An arginine on a helix of the target, with a second arginine directly beside it, gives this site a conspicuous patch of positive charge. Further along, the helix presents a serine, a glutamine and small alanines before running into a loop, and acidic residues lie beyond. The target is the putative N-acetyltransferase YsnE from Alphaproteobacteria, and its partner is a helical minibinder of 81 residues. All structures here are predictions, and every effect on binding is assessed by computation from those models, not by measurement.

Target sequence: MADSQHQISPEGASVPVSGIQISPASPAEPEAAAMIRRHLSQMAAQSPEDSCHALDGSGLEEPGVQFFLARRDGQAVAMGALKSLGGGARELKSMHTLAEARGSGAGRAMLDFLLALARREDATGIYLETGSTDDYLPSRRLYESFGFVQCGPFADYGEDPWSVFMHLDLRAAA

Starting binder sequence: NSELDRELTEEDIRRYRERLVRTIEKQGKGVDPEDVRRLIEEKLEIYDERVEELKTLREFKEFFVDLLERAFEFIEELRRR

Modelled complex:
Amino acid sequence: MADSQHQISPEGASVPVSGIQISPASPAEPEAAAMIRRHLSQMAAQSPEDSCHALDGSGLEEPGVQFFLARRDGQAVAMGALKSLGGGARELKSMHTLAEARGSGAGRAMLDFLLALARREDATGIYLETGSTDDYLPSRRLYESFGFVQCGPFADYGEDPWSVFMHLDLRAAA
Amino acid sequence: NSELDRELTEEDIRRYRERLVRTIEKQGKGVDPEDVRRLIEEKLEIYDERVEELKTLREFKEFFVDLLERAFEFIEELRRR
Repeated sequence: MADSQHQISPEGASVPVSGIQISPASPAEPEAAAMIRRHLSQMAAQSPEDSCHALDGSGLEEPGVQFFLARRDGQAVAMGALKSLGGGARELKSMHTLAEARGSGAGRAMLDFLLALARREDATGIYLETGSTDDYLPSRRLYESFGFVQCGPFADYGEDPWSVFMHLDLRAAA
Repeated sequence: NSELDRELTEEDIRRYRERLVRTIEKQGKGVDPEDVRRLIEEKLEIYDERVEELKTLREFKEFFVDLLERAFEFIEELRRR
């Protein structure tokens, strides 16, 4: 009983230390559909329509797209997705945290989860496109904190003054 | 200097009015065009009335997001018919 003075970390230290549980979800579930709708509406307010690349529910149901919800106490508070690009590369899509859950770590937890998933699946890297304006500054700072660096357009994207492209090279761990 | 704290301009109002229409049209693909037209007319009426009361880009974007979210919700209802 030499460790009775120290709380054993396994009981409270699992994946849900922040109380966030992340699992695959159907974009058609009511909670997912509502969050996708809010995300699309917010993107349309923040970017010109020709520069808004957010996927709707049908886009998130396409083959090669993995969609997830983060839940706290059974309620969806964030979402995120990975889309296959070919050649082992992935695109980070549909990252959204509800306003009432910002600052809770839900967005960071989702990004951690998706990066771990990509590594487990032997992805070569993760790309993303986000907005260049101040509306998107918190997102860009989050991605930078995970080691994403700015890059040129990828896949079918072109240069766009309203867009910033970023990349995390997962091959460096080899 | 957050751009969101700047004063709402007439150019903002005009550009976002066009964006409202095009965004609803894009989201309404596959829905009865007459229903989409009526939805656009309804949302434009709300838009034109409310923007007279808004002063900053922040206030305007909060309103615009809500207006779009209500429109998208209605489109989803139309698809279930």

In the starting model, the binder's third helix lies along the target's helix from Arg37 to Ala45, and its Lys61 forms a salt bridge with target Asp135. From the binder's first helix, Tyr16 and Arg19 hydrogen-bond to the target's backbone, while Arg22 pairs with target Glu49. All substitutions are in the binder. Each mutant is built on and compared with the reference, the best design up to that point, which is initially the starting design.

## Mutant 1: Arg14Ala

Arg14, in the binder's first helix, has no persistent contact with the target. With Arg14Ala, predicted binding is essentially unchanged. The alanine makes no contact either, so the long, charged side chain seems to contribute little to recognition. The reference keeps its arginine.

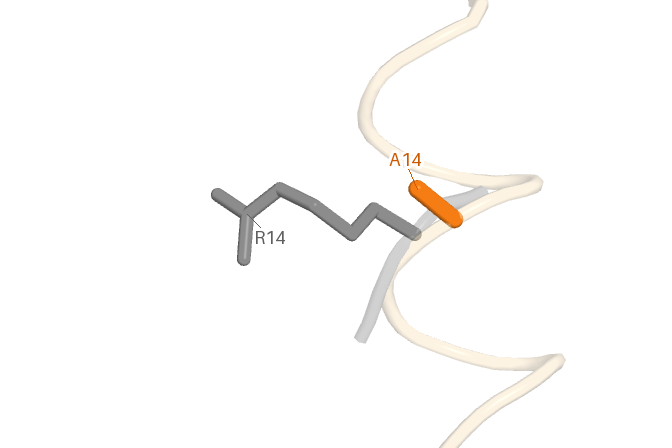
Arg14Ala, with the old side chain in gray and the new in orange; target residues, blue in these close-ups, are too distant to be drawn. These views use one predicted model apiece and draw its polar contacts as dashes; the text follows the consensus of the predictions, so the two can differ.

## Mutant 2: Leu4Lys + Phe64Asn

Leu4, in the binder's N-terminal loop, only grazes target Asp135, while Phe64 in the third helix rests on target Ala45. Leu4Lys + Phe64Asn greatly reduces predicted binding and is dropped. Lys4 gains a salt bridge with Asp135, and binder Arg19 now leans on target Ala44 and Glu49, but Asn64 scarcely reaches Ala45. The loss of nonpolar cover over that alanine may outweigh the gains, although the two substitutions cannot be separated.

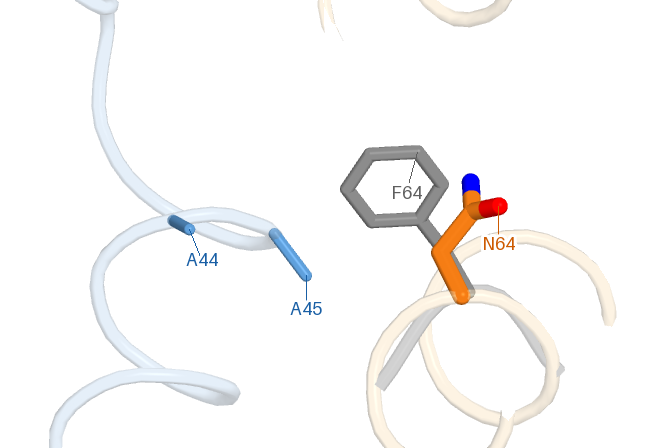
Phe64Asn beside target Ala44 and Ala45.

## Mutant 3: Glu69Ala

Binder Glu69, in the third helix, lies against target Arg37 and Arg38, forms a salt bridge with Arg38 and has a backbone hydrogen bond to target Ser41. Predicted binding is reduced by Glu69Ala, so the glutamate stays. Only the backbone bond survives, and binder Phe72 also loses touch with Ser41. A methyl group can neither reach the arginines nor offset their charge, which probably accounts for the loss.

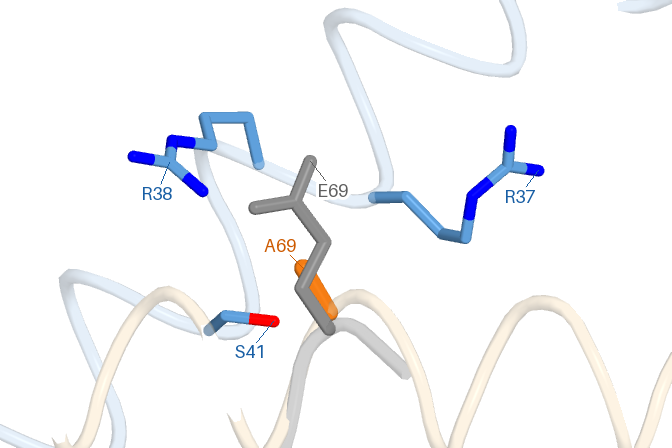
Glu69Ala with target Arg37, Arg38 and Ser41.

## Mutant 4: Arg22Asn + Phe72Glu

Arg22 in the binder's first helix pairs with target Glu49, and Phe72 in the third lies across target Arg37, Leu40 and Ser41. For Arg22Asn + Phe72Glu, predicted binding is severely reduced, and the reference stands. The complex cannot be modelled reliably. A carboxylate might seem suited to Arg37, but it would replace an aromatic ring against Leu40. That mismatch, the removal of the Glu49 partner, or both could be responsible.

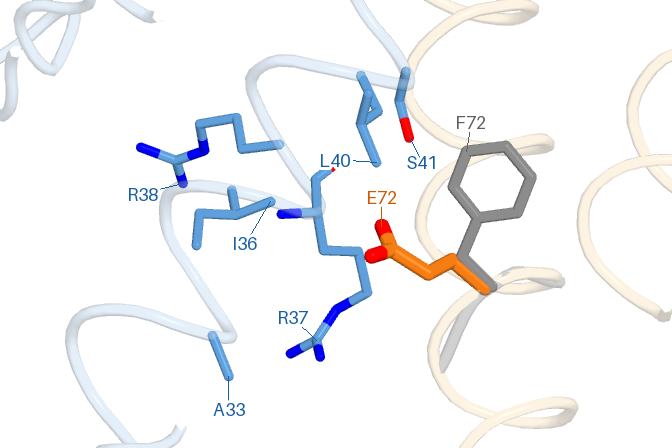
Phe72Glu superposed on the reference pose, near target Arg37, Leu40 and Ser41.

## Mutant 5: Lys26Glu + Glu69Pro

Lys26, in the binder's first helix, brushes target Cys52, while Glu69 engages the target's arginine pair. Lys26Glu + Glu69Pro leaves predicted binding much reduced and is not kept. No dependable binding arrangement emerges. Proline removes the charge and lacks the backbone NH that a helix needs, making it the likelier culprit, but the charge reversal at position 26 may contribute.

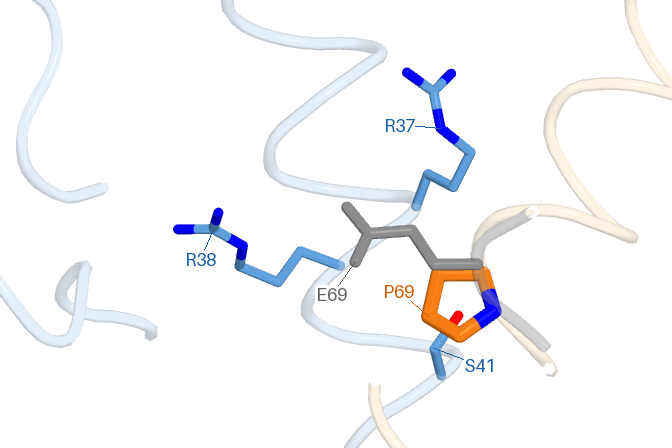
Glu69Pro superposed on the reference pose, with target Arg37, Arg38 and Ser41.

## Mutant 6: Glu69Ser

Glu69Ser puts a small polar residue in place of the binder's salt-bridge partner for target Arg38. Predicted binding is sharply reduced, and the substitution is discarded. Like alanine, serine retains only the backbone bond to target Ser41, so a hydroxyl appears to be no substitute for a carboxylate. The contacts do not explain why the penalty exceeds that of alanine; serine's weaker preference for helices is one possibility.

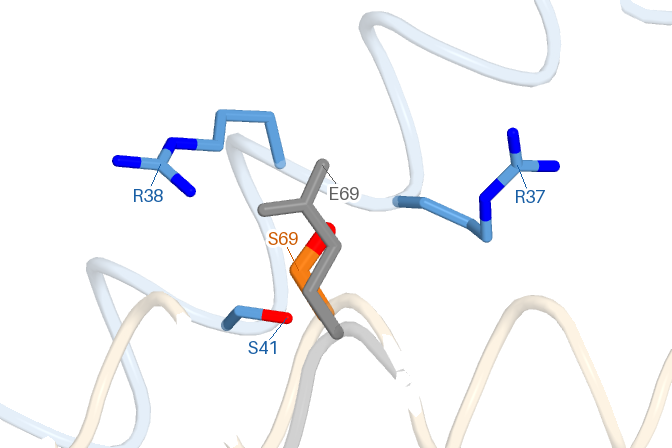
Glu69Ser facing target Arg37, Arg38 and Ser41.

## Mutant 7: Phe64His + Phe72Trp

Binder Phe64 covers target Ala45, and Phe72, two turns along the same helix, meets target Arg37, Leu40 and Ser41. With Phe64His + Phe72Trp, predicted binding is greatly reduced, and both phenylalanines remain in the reference. The mutant's position on the target is uncertain. Aromatic character alone is evidently not enough: histidine is more polar, tryptophan is bulkier, and either could spoil the fit.

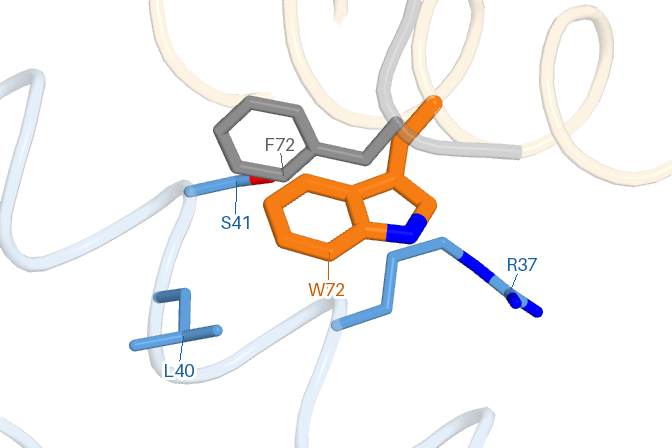
Phe72Trp with target Arg37, Leu40 and Ser41.

## Mutant 8: Leu20Phe

Leu20, in the binder's first helix, makes no lasting contact with the target. Leu20Phe improves predicted binding and becomes the reference. The new ring does not engage the target either, but binder Phe64 now rests on target Ala44 as well as Ala45. The effect is presumably indirect, with the larger side chain adjusting the packing between the binder's helices.

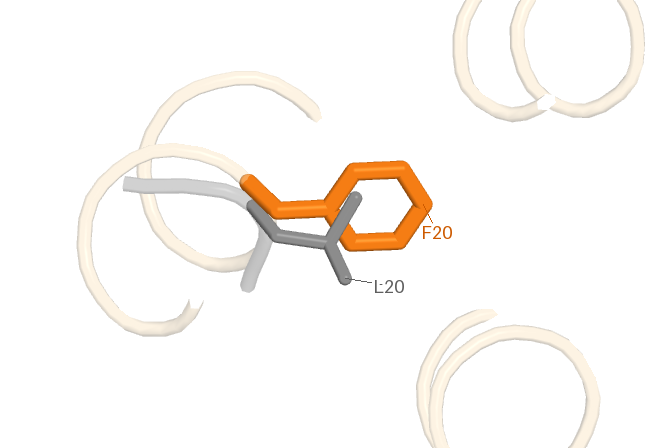
Leu20Phe, with no target residue near enough to be drawn.

## Mutant 9: Ser2Pro

Ser2 lies in the binder's N-terminal loop and has no regular partner on the target. Predicted binding is improved by Ser2Pro, which joins Leu20Phe in the reference. Pro2 itself stays out of the interface, while neighbouring Asn1 gains a hydrogen bond to target Asp135. Proline restricts backbone rotation and may hold the terminus where that bond can form.

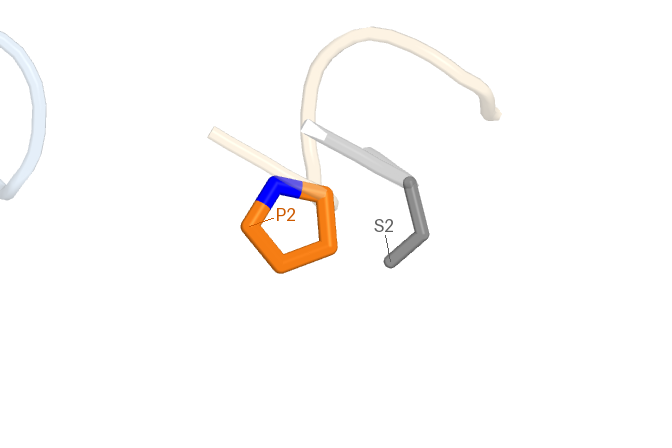
Ser2Pro, with no target residue close enough to appear.

## Mutant 10: Arg19Asp + Glu69Lys

Binder Arg19 hydrogen-bonds to the backbone of target Ala44 and Ser47 and lies against Pro48, while binder Glu69 pairs with target Arg38. Arg19Asp + Glu69Lys reverses both charges. Predicted binding is strongly reduced, and neither substitution is retained.

The binder docks differently. Lys69 now pairs with target Asp135, while Asp19 touches target Pro48 and Glu49, bonds to the backbone of Glu49 and Asp50, and sits near the like charge of Asp50. The reversed charges probably no longer suit the original arrangement, and the new contacts do not compensate.

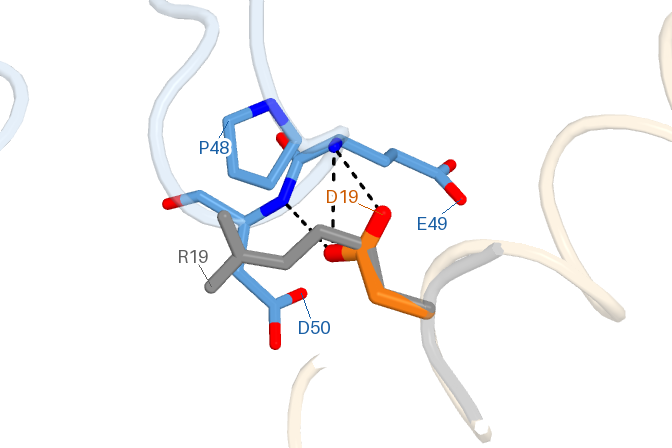
Arg19Asp with target Pro48, Glu49 and Asp50, the earlier binder superposed on the mutant's pose.

## Mutant 11: Leu68Ile

Leu68, in the binder's third helix, sits against target Ser41. Exchanging it for its isomer, Leu68Ile, greatly reduces predicted binding, so leucine stays.

Ile68 touches target Ala44 and Ala45 in addition to Ser41. Binder Arg19 gains a hydrogen bond to the Ala45 backbone, and binder Glu73 a salt bridge with target Arg37. However, binder Tyr16 loses both its packing and its hydrogen bond at Ala45, and Asn1 lets go of target Asp135. Isoleucine branches closer to the backbone and may shift the interface enough to dislodge the tyrosine. A wider set of contacts need not mean a better fit.

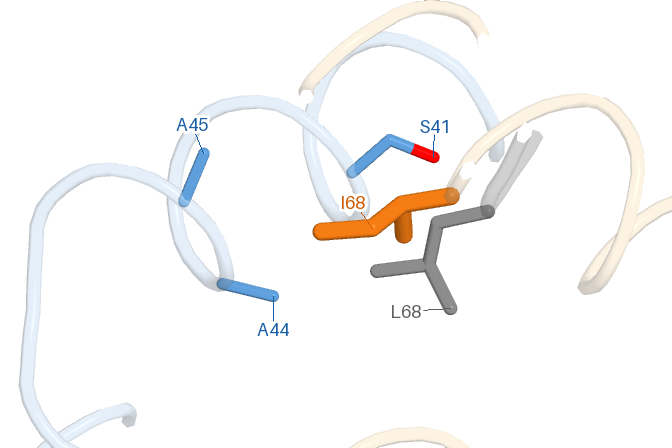
Leu68Ile against target Ser41, Ala44 and Ala45.

## Mutant 12: Val65Leu

In the reference, Val65 of the binder's third helix nestles among target Arg38, Ser41 and Gln42. Val65Leu adds a single carbon. Predicted binding is much reduced, and valine is retained. The model finds no convincing placement for the binder, which suggests that the helices approach too closely here to admit a longer side chain.

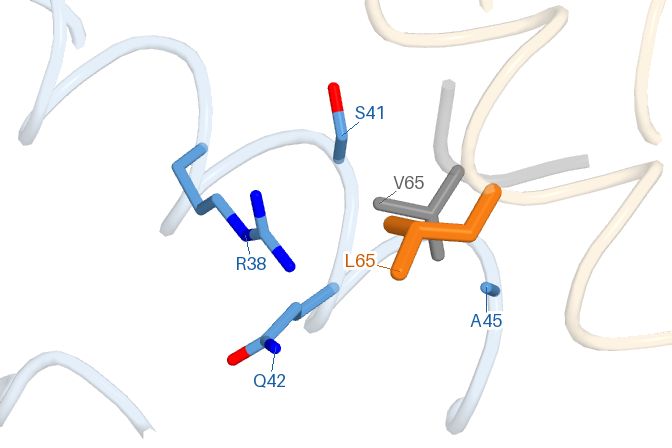
Val65Leu among target Arg38, Ser41, Gln42 and Ala45.

## Mutant 13: Leu68Ile + Glu69Asp

Binder Leu68 touches target Ser41, and adjacent Glu69 engages target Arg37, Arg38 and Ser41. Under Leu68Ile + Glu69Asp, predicted binding is heavily reduced, and the pair is set aside. Asp69 forms salt bridges with both arginines, but Ile68 again spreads onto target Ala44 and Ala45, and binder Tyr16 and Asn1 lose the same contacts as before. Because Leu68Ile alone carries a large penalty, the result says only that aspartate does not rescue it.

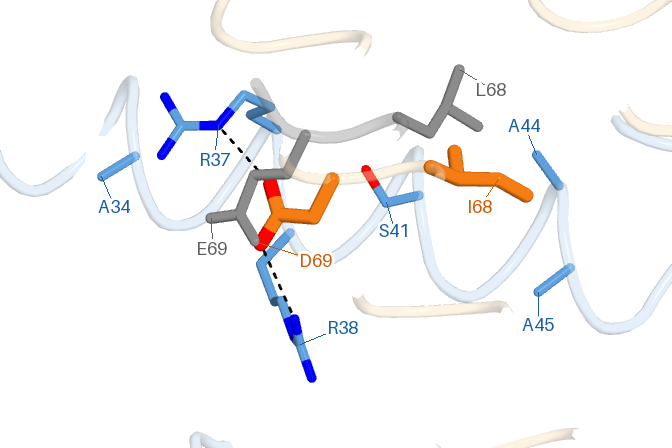
Leu68Ile + Glu69Asp with target Arg37, Arg38, Ser41, Ala44 and Ala45.

## Mutant 14: Phe64Ser

Binder Phe64 now covers both Ala44 and Ala45 of the target. Phe64Ser on its own sharply reduces predicted binding and is not adopted. No well-defined complex is obtained. The alanines offer a low, nonpolar surface that a broad ring can cover and a small polar group probably cannot. This reading also fits the mutants containing Asn64 and His64.

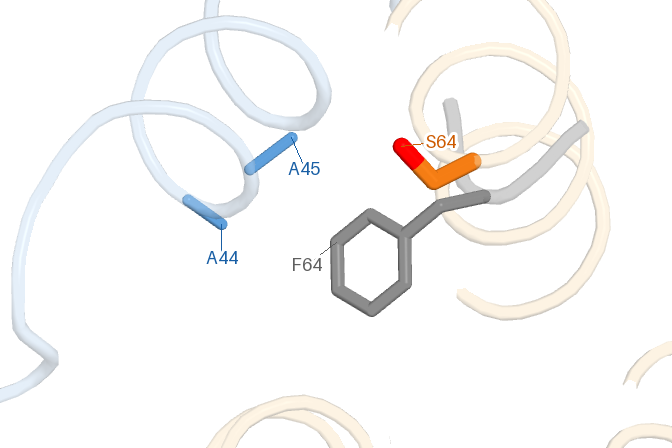
Phe64Ser opposite target Ala44 and Ala45.

## Mutant 15: Glu69Lys

Glu69Lys, this time alone, reverses the charge that the binder presents to target Arg37 and Arg38. Predicted binding is severely reduced, leaving the reference as it is. The binder has no reliable docking position. The likely cause is that a salt bridge gives way to repulsion between lysine and the arginines.

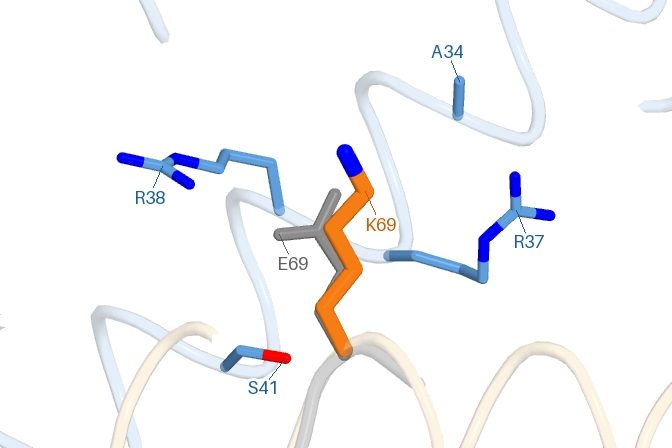
Glu69Lys superposed on the reference pose, near target Arg37, Arg38 and Ser41.

## Mutant 16: Val65Trp + Glu69Gln

Binder Val65 and Glu69, a turn apart, both contact target Arg38 and Ser41, and the valine also meets Gln42. Predicted binding is greatly reduced with Val65Trp + Glu69Gln, and neither is carried forward. The modelled arrangement is too uncertain to interpret. Tryptophan probably crowds a position that does not accept even leucine, while glutamine keeps the shape of glutamate without its charge. Their separate costs are unknown.

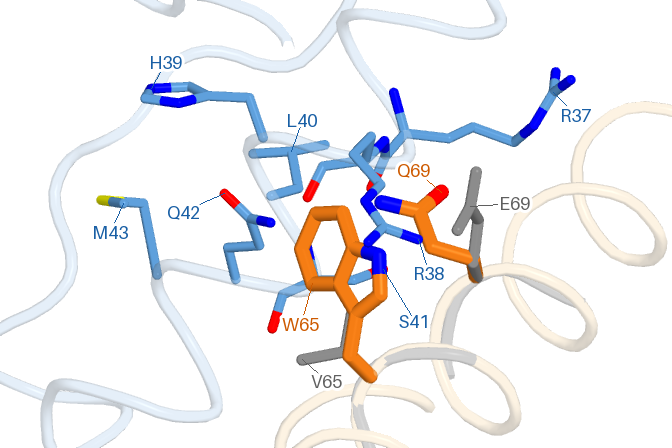
Val65Trp + Glu69Gln superposed on the reference pose, along target residues Arg37 to Met43.

## Mutant 17: Leu4Asp + Glu76Asp

Leu4 in the binder's loop skims target Asp135, while Glu76 in the third helix lies against target Arg37 and forms a salt bridge with it. With Leu4Asp + Glu76Asp, predicted binding is improved, and both substitutions enter the reference.

Asp76 keeps the salt bridge without the packing, and binder Arg70 no longer lies near the like charge of Arg37. On the other hand, Asp4 brings a negative charge close to Asp135, and binder Lys61 loses a hydrogen bond to the backbone of target Ala45. Relief of repulsion at Arg37 may help, but the contacts do not clearly explain the gain, and neither substitution can be credited individually.

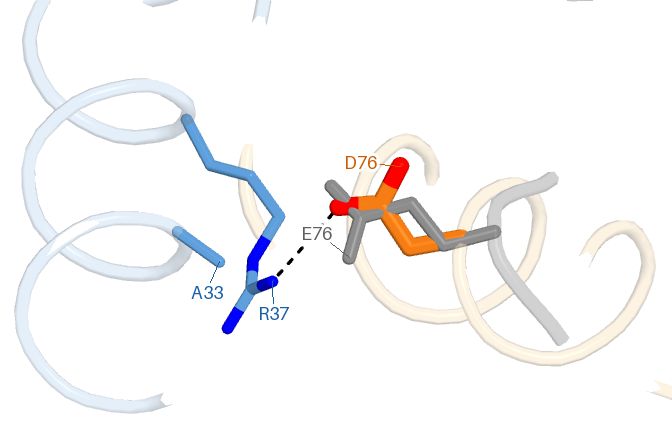
Glu76Asp with target Ala33 and Arg37.

## Mutant 18: Arg19Gln

Arg19, in the binder's first helix, hydrogen-bonds to the backbone of target Ala44 and Ser47. Arg19Gln leaves predicted binding about the same, and the reference keeps arginine. Gln19 preserves those bonds, adds a bond to the backbone of target Glu49 and lies against Pro48 and Glu49, while binder Arg22 loses its packing and salt bridge with Glu49. Gains and losses may cancel, and position 19 appears to need hydrogen bonding more than positive charge.

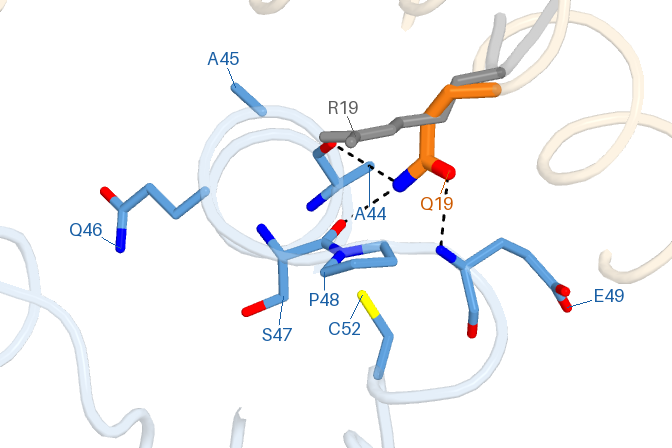
Arg19Gln near target Ala44, Ser47, Pro48 and Glu49.

## What the site asks of a binder

The best design is mutant 17, carrying Ser2Pro + Leu4Asp + Leu20Phe + Glu76Asp. Its predicted binding is greatly improved over the start, and its interface is modelled with confidence.

Final binder sequence: NPEDDRELTEEDIRRYRERFVRTIEKQGKGVDPEDVRRLIEEKLEIYDERVEELKTLREFKEFFVDLLERAFEFIDELRRR

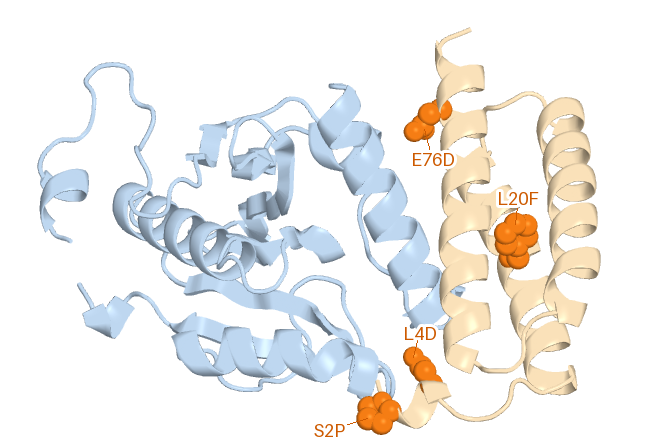
The final complex, with the target in pale blue, the binder in pale orange and the side chains that differ from the start as orange spheres.

The predictions favor an acidic face toward the target's arginines. Binder Glu69 and Asp66 pair with Arg38, Asp76 pairs with Arg37, and Glu73 lies against Arg37. Position 69 has the strongest evidence, since alanine, serine and lysine each reduce predicted binding on their own.

Beside these charges, the models favor nonpolar side chains of particular shapes: a broad Phe64 over target Ala44 and Ala45, a compact Val65 against Ser41 and Gln42, and Leu68 on Ser41. Phe72, on target Arg37, Leu40 and Ser41, also seems worth keeping, although it is altered only in double mutants. Polar residues at 64, larger ones at 65 and isoleucine at 68 are best avoided, even when new contacts appear.

Toward the end of the target's helix, the favored designs retain binder Tyr16 on Ala45 and a backbone-binding side chain at 19, either arginine or glutamine. Binder Lys61 and Asn1 engage target Asp135. The substitutions that improve predicted binding leave the central side chains intact and lie behind or around them, as Phe20 and Pro2 do, where they probably help to position contacts on the target.